Side-chain substitutions in a nanobody against an NTF2 family protein

The target is a nuclear transport factor 2 (NTF2) family protein from Comamonadaceae, and the sequence used here may be one domain of it. The binder is a nanobody (VHH) of 121 residues.

Target sequence: MSAVVQRYVAALNASDLEGIVALYAADATVEDPVGSEPKRGLETIRAFYAKALQLPLRVELQGEVRAVANEAAFAFTVSFEHQGRRTTIAPIDHFRFDAEGKIVSMRALFGPQNMHEL

Starting nanobody: DVQLVESGGGLVQPGGSLRLSCAASGFTFSSYVMGWFRQAPGKEREFIGSIFWDGSGAYYAVSEKGRFTISRDNSKNTLYLQMNSLRPEDTAVYYCAAGKEVLLGAFPDYWGQGTLVTVSS

Co-folded model of the target and the binder:
Amino acid sequence: MSAVVQRYVAALNASDLEGIVALYAADATVEDPVGSEPKRGLETIRAFYAKALQLPLRVELQGEVRAVANEAAFAFTVSFEHQGRRTTIAPIDHFRFDAEGKIVSMRALFGPQNMHEL
Amino acid sequence: DVQLVESGGGLVQPGGSLRLSCAASGFTFSSYVMGWFRQAPGKEREFIGSIFWDGSGAYYAVSEKGRFTISRDNSKNTLYLQMNSLRPEDTAVYYCAAGKEVLLGAFPDYWGQGTLVTVSS
């Protein structure tokens, strides 16, 4: 499970769309952030990450990955620049895995208080 | 079918205040991140700030440093921009925007037609 988190972070930093999508189960959901309409299935998940990767991302894990049973949670930062503005988001993500180690559920916990412009 | 209609623009003196409104229809307002942009003559459209679907908090571009306040009333499907201490440099067409992504500054889905604000000394 922690290896999947490391691959997720590495794929985001490399703008590796197919590397991200490959981590997900076919019927997975992405709720980013929690409270938004969930993205379901690989086509919708691919479209979500493709949009996010239009800007180069800098992703950095903050502290330890918490992994137990079939679940993992981790704090991290993601930063990007757009039109001369640098934005940093500091979410906590939660992954739930299937028996094959694929992500079946991703939920990103953050709100406006976790978004900063430098 | 989606409509965002800004209102409240006009001529105001430097140091004055103005409140803009954006009436939304054609979508479930409470499911969208809403935000404000502006475009001064000869400049690129500039993000001002956005507010989460439930009004729980707003995110502002640093350049506005507490002069502007974004709010929303989901019972009226209306977004607001309160602008204080206005300067001639705030003269622009102001646009309402909506999106399902929290990164509204980069990825808006819908735009209004704009309302002109002129700050003239």

Residues are numbered sequentially along each chain, without an antibody numbering scheme. The site on the target includes a loop from P33 to E37, a helix bearing K51 and Q54 with L55 just beyond, strand residues such as F80 and H82, and a loop region from F110 to L118. The nanobody meets it mainly through two of its binding loops, CDR2 and CDR3.

All structures and binding outcomes here are computed, with none measured. Each design is made from the current lead, the best variant so far, and compared with it.

The first design is F52->W + E101->D, and its predicted strength of binding grows. In CDR2, F52 lies against the target's G111, P112 and M115, and the larger tryptophan also reaches P33 and F110. In CDR3, the shorter D101 gives up contact with the target's F48 but forms a salt bridge to its K51, while the binder's K100 loses one to the target's E37. Either substitution could account for the gain, and both carry forward in the current lead.

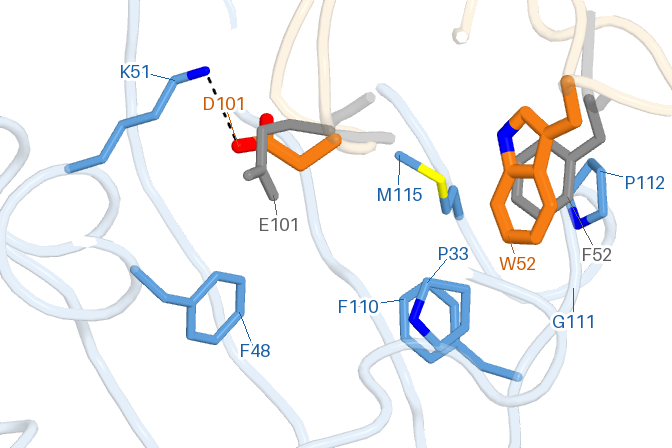
F52->W + E101->D, with old side chains in gray, new ones in orange and target residues, including P33, K51 and F110, in blue. Dashes in these pictures mark polar contacts in a single prediction; the text follows the consensus of the predictions, so the two can differ.

W52->Y + F107->Y is expected to weaken binding greatly. In the lead, W52 spans the target surface from P33 to M115, while F107 in CDR3 rests on the target's Q54 and L55. The variant has no reliable modelled placement. Both substitutions bring a hydroxyl to a packing position, where it may be costly to bury, but their effects cannot be separated.

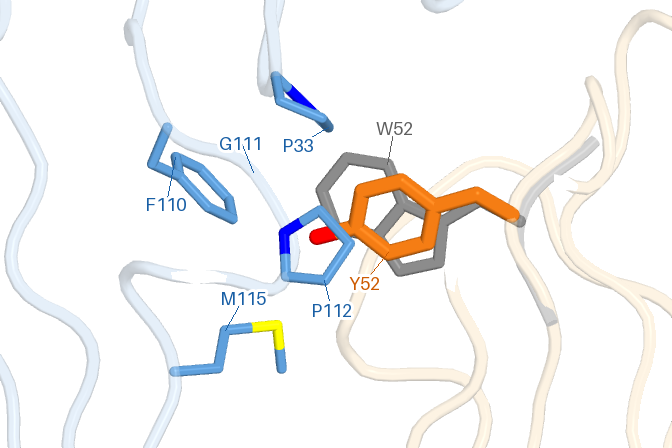
W52->Y beside the target's P33, F110, G111, P112 and M115.

What F107->G produces is weaker predicted binding. Glycine has no ring to lay on the target's Q54 and L55, and it only grazes K51, to which F107 makes a backbone hydrogen bond. The binder's neighboring A106 also loses the target's H82, which suggests that the ring helps hold this part of CDR3 in place. The K100 salt bridge returns without making up the difference.

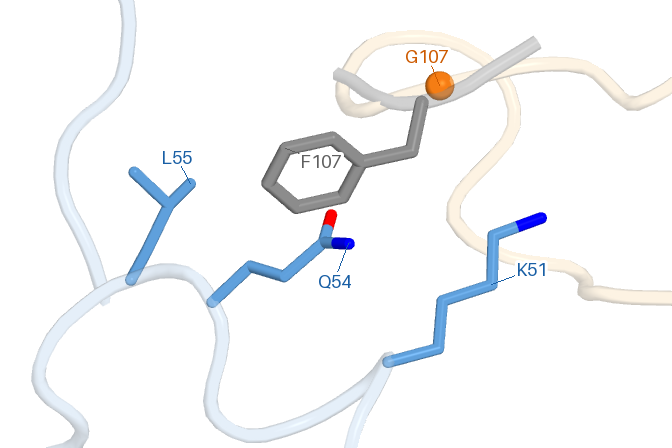
F107->G with the target's K51, Q54 and L55.

For the D101->Y variant, the computed strength of binding stays about the same. Tyrosine trades the salt bridge with the target's K51 for packing against that lysine and F48. A negative charge therefore seems dispensable here, perhaps because the ring's contacts compensate. The current lead keeps D101.

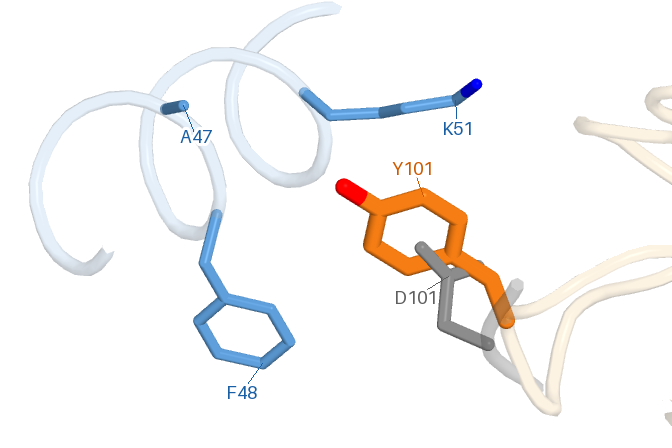
D101->Y near the target's A47, F48 and K51.

W52->Y + G57->A is expected to weaken binding sharply. These CDR2 substitutions replace the broadly packed tryptophan and add a methyl group to a glycine that just brushes the target's P112. No dependable complex emerges, so there are no new contacts to inspect. Both designs containing Y52 fare badly, which casts suspicion on it, although neither tests it alone.

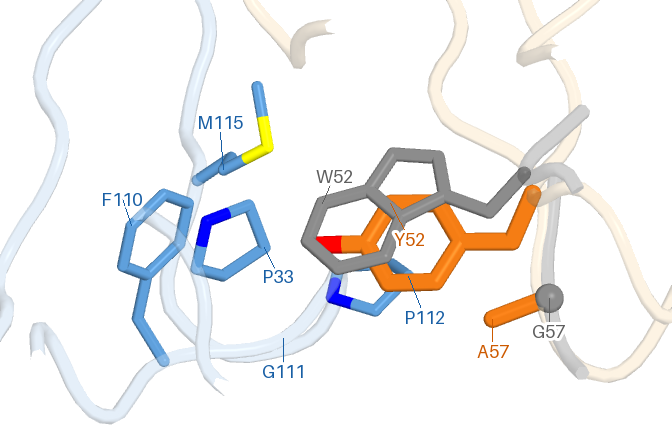
W52->Y + G57->A with the target's P33, F110, P112 and M115.

Y59->V produces tighter predicted binding. In the lead, this CDR2 tyrosine lies on the target's M115 and H116, whereas valine touches P112, M115 and E117. Contacts in the nanobody framework change too: F47 picks up the target's E117, while V62 loses its packing and backbone hydrogen bond there. A compact, branched side chain may let this target loop settle more comfortably against the binder. V59 joins the current lead.

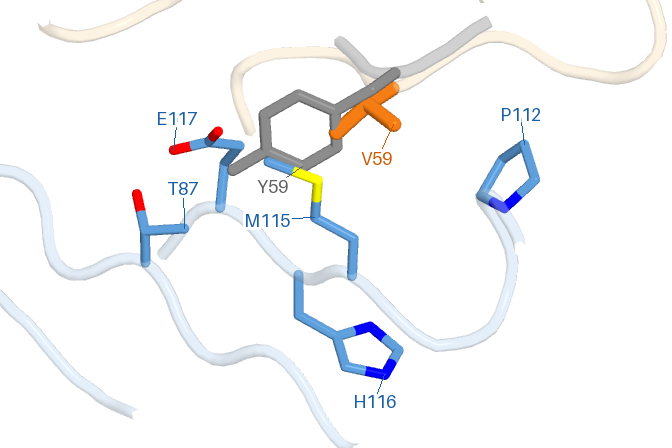
Y59->V among the target's P112, M115, H116 and E117.

For the G57->D variant, the predicted strength of binding shrinks greatly. Glycine makes only a glancing contact with the target's P112, yet with aspartate the nanobody cannot be placed with confidence. There may be no room for a side chain, or CDR2 may need a backbone shape that glycine adopts most easily.

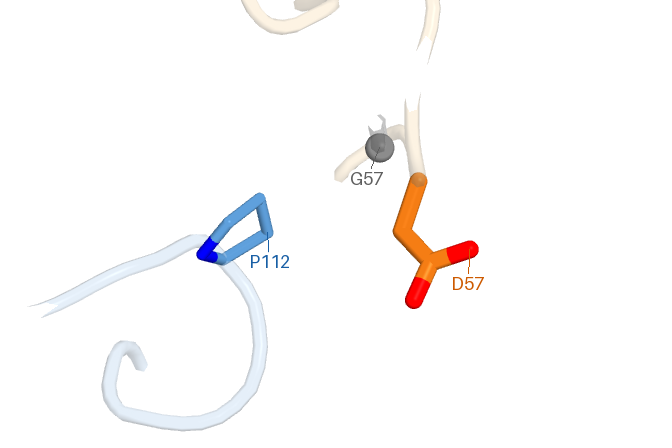
G57->D next to the target's P112.

G57->L is expected to weaken binding severely as well. Leucine could in principle pack against the target's P112, but the model finds no convincing arrangement. Since leucine is uncharged, the charge of aspartate is unlikely to be the whole problem at this position.

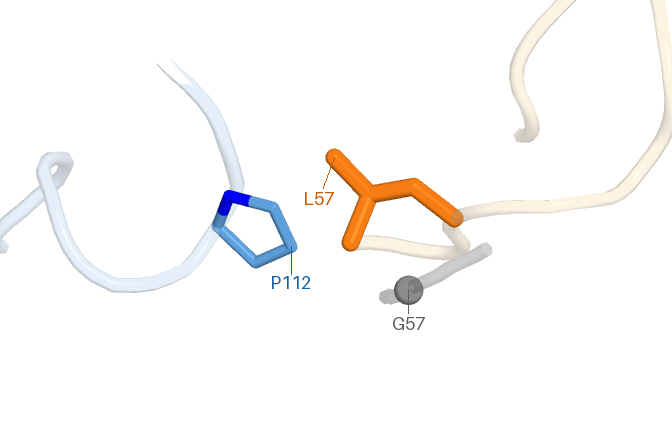
G57->L next to the target's P112.

What S56->G produces in the model is essentially unaltered binding. This CDR2 serine skims the target's P112, and glycine makes no lasting contact at all. The serine side chain apparently contributes little, and adjacent loop positions can evidently differ widely in tolerance. The current lead retains S56.

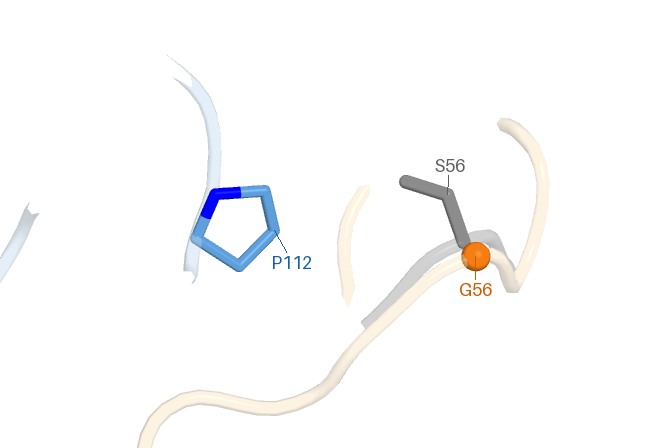
S56->G with the target's P112.

For the G57->I variant, the computed strength of binding falls steeply. A bulky, branched residue replaces the glycine beside the target's P112, and the bound arrangement again becomes uncertain. Aspartate, leucine and isoleucine together suggest that glycine matters for its small size or backbone freedom, however little it touches.

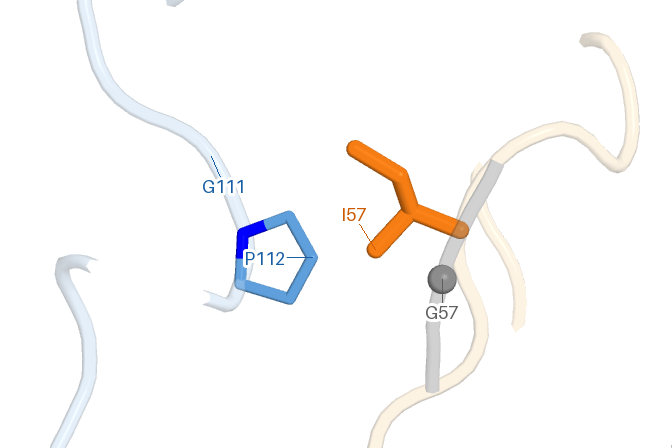
G57->I near the target's G111 and P112.

F107->P is expected to weaken binding greatly. Phenylalanine covers the target's K51, Q54 and L55 and makes a backbone hydrogen bond to K51, while proline scarcely reaches K51 and Q54. The nanobody shifts, and its L103 leaves the target's A52 and F80. New contacts, including a salt bridge from the binder's D101 to the target's K39, do not compensate. Proline probably adds a backbone distortion to the cost of losing the aromatic ring.

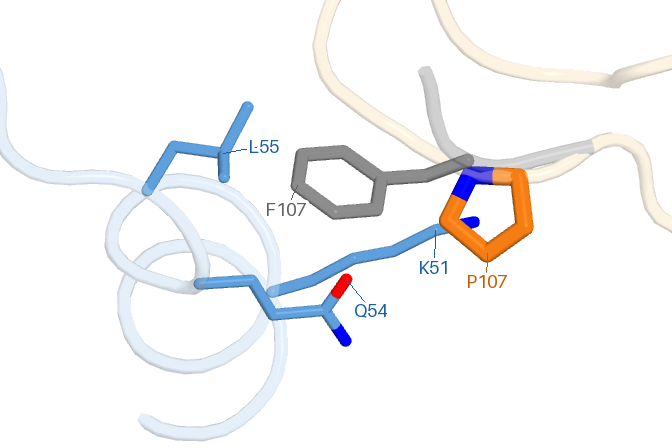
F107->P with the target's K51, Q54 and L55.

W53->P produces much weaker predicted binding. This CDR2 tryptophan lies along the target's P33, G35 and S36, a loop whose small residues can let a flat ring approach closely. With proline, no trustworthy complex is obtained. Lost packing and a constrained CDR2 backbone are both plausible causes.

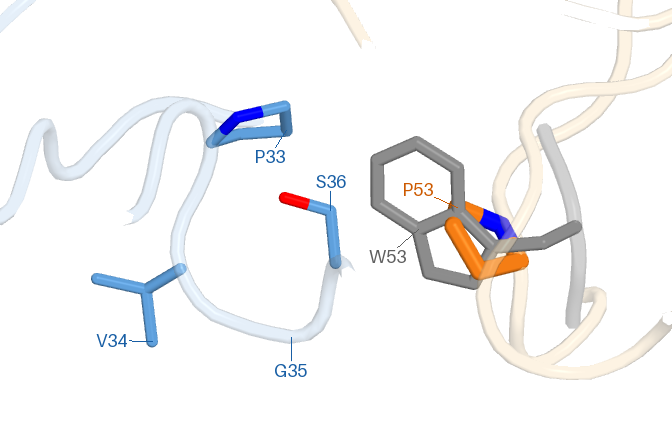
W53->P beside the target's loop from P33 to S36.

For the A106->V variant, the predicted strength of binding grows substantially. Alanine at this CDR3 position touches only the target's H82, while valine also reaches L55. Its extra methyl groups appear to fill a space between the strand and the end of the helix. The gain comes despite losses that include a backbone hydrogen bond from the binder's G105 to the target's R85 and a salt bridge from the binder's D109 to the target's K51. V106 becomes part of the current lead.

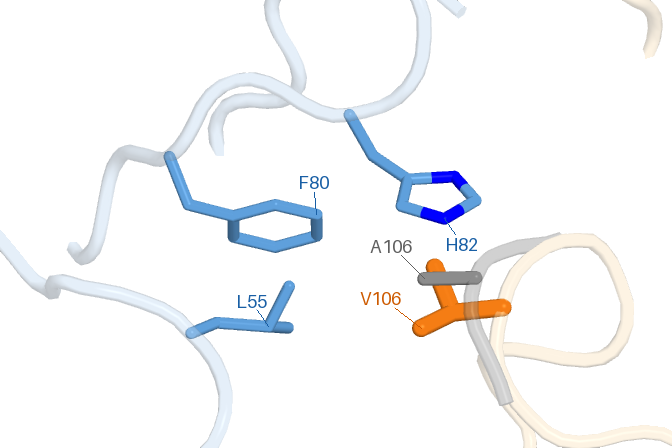
A106->V among the target's L55, F80 and H82.

K100->L is expected to weaken binding considerably. In the current lead, this CDR3 lysine forms a salt bridge with the target's E37. Leucine cannot, and it only brushes the target's K39, while the binder's V59 slips off the target's P112. The lost charge pair is a likely contributor, though an earlier lead manages without that bridge while keeping the lysine.

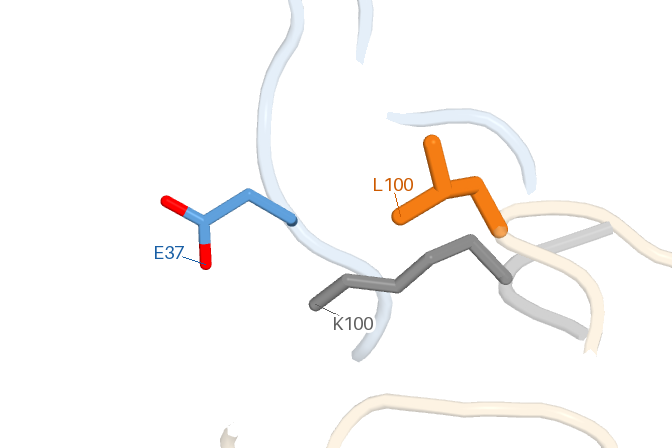
K100->L with the target's E37.

What W52->F + V59->F produces is far weaker modelled binding. The smaller ring at position 52 loses the target's P33. Phenylalanine at position 59 keeps the target's M115 but exchanges P112 and L118 for H116 and E117, and the binder's K100 loses its salt bridge. The result fits a preference for a large ring at 52 and a compact residue at 59, without showing how much each matters.

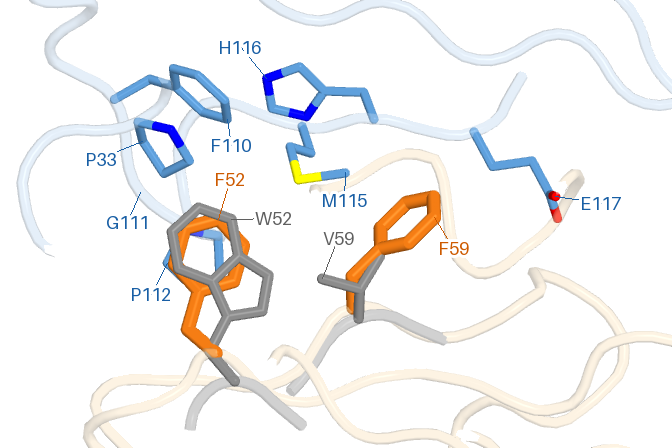
W52->F + V59->F with the target's P33, P112, M115, H116 and E117.

For the V102->F variant, the predicted strength of binding shrinks sharply. This CDR3 valine sits against the target's P33 and F110. Phenylalanine keeps F110 and reaches the target's D32, F48 and I89, but it loses P33, and the binder's K100 parts from the target's E37. Although the ring touches more residues, its bulk may push the loop out of a better fit.

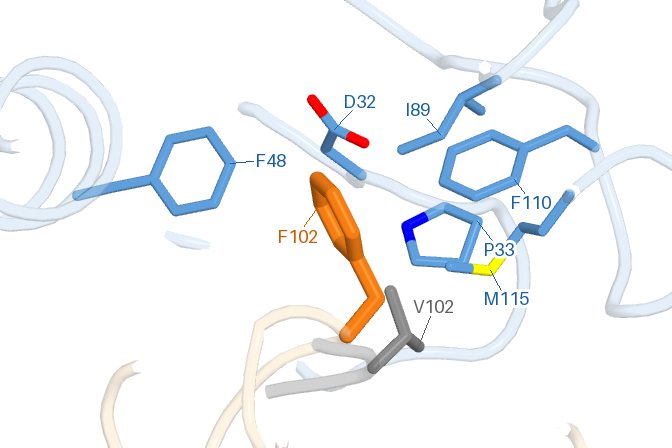
V102->F among the target's D32, P33, F48, I89 and F110.

D101->E is expected to weaken binding. Glutamate preserves the salt bridge to the target's K51 and even adds packing against it, so the contacts do not explain the decline. A longer, more flexible side chain may cost more to hold still. This single substitution does show a predicted preference for aspartate over glutamate in the current lead.

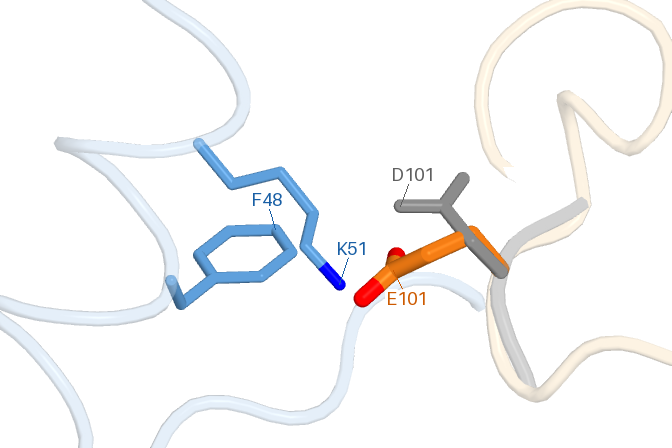
D101->E near the target's F48 and K51.

V106->H produces much weaker computed binding. Histidine retains the target's L55 and H82, adds F80 and forms a hydrogen bond to H82, so the contacts alone would suggest a gain. Taken with the alanine result, this points to a space that suits a medium-sized nonpolar group better than a smaller one or a larger polar ring.

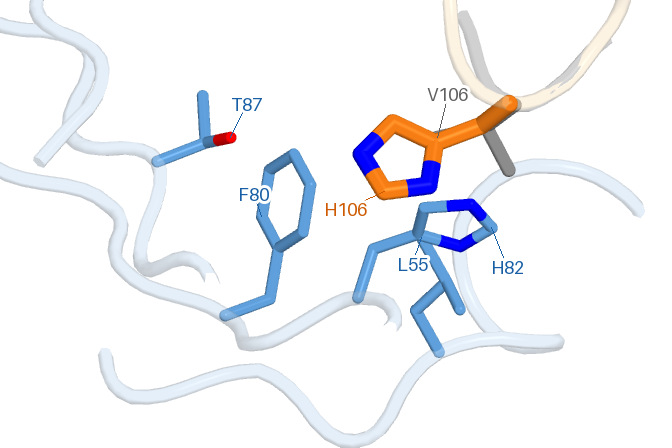
V106->H among the target's L55, F80, H82 and T87.

The best design overall carries F52->W + Y59->V + E101->D + A106->V. It is predicted to bind far better than the starting nanobody, and its interface is modelled with confidence.

Final nanobody: DVQLVESGGGLVQPGGSLRLSCAASGFTFSSYVMGWFRQAPGKEREFIGSIWWDGSGAVYAVSEKGRFTISRDNSKNTLYLQMNSLRPEDTAVYYCAAGKDVLLGVFPDYWGQGTLVTVSS

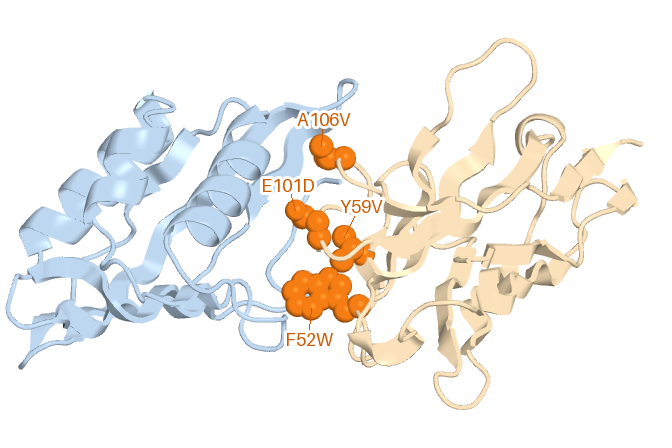
The whole final complex, with the target in pale blue, the binder in pale orange and side chains that differ from the start as orange spheres.

Against this target, the predictions favor a CDR2 with two broad aromatic side chains: W52 across the target's P33, F110, G111, P112 and M115, and W53 along its P33, G35 and S36. They favor glycine at binder position 57 and a compact valine at 59, facing the target's P112, M115 and L118. Framework residue V62 adds packing and a backbone hydrogen bond at the target's C-terminal end.

In CDR3, the predictions favor nonpolar side chains of the appropriate size: V102 on the target's P33 and F110, V106 between its L55 and H82, and F107 against its K51, Q54 and L55. The binder's L103, never varied, rests on the target's F80. The binder's K100 and D101 pair with the target's E37 and K51 respectively, although tyrosine serves about as well at 101 in an earlier lead. The changes to avoid are added side chains at 57, proline at 53 or 107, loss of the ring at 107, leucine at 100, glutamate at 101, and bulky rings at 102 or 106, even when they add contacts.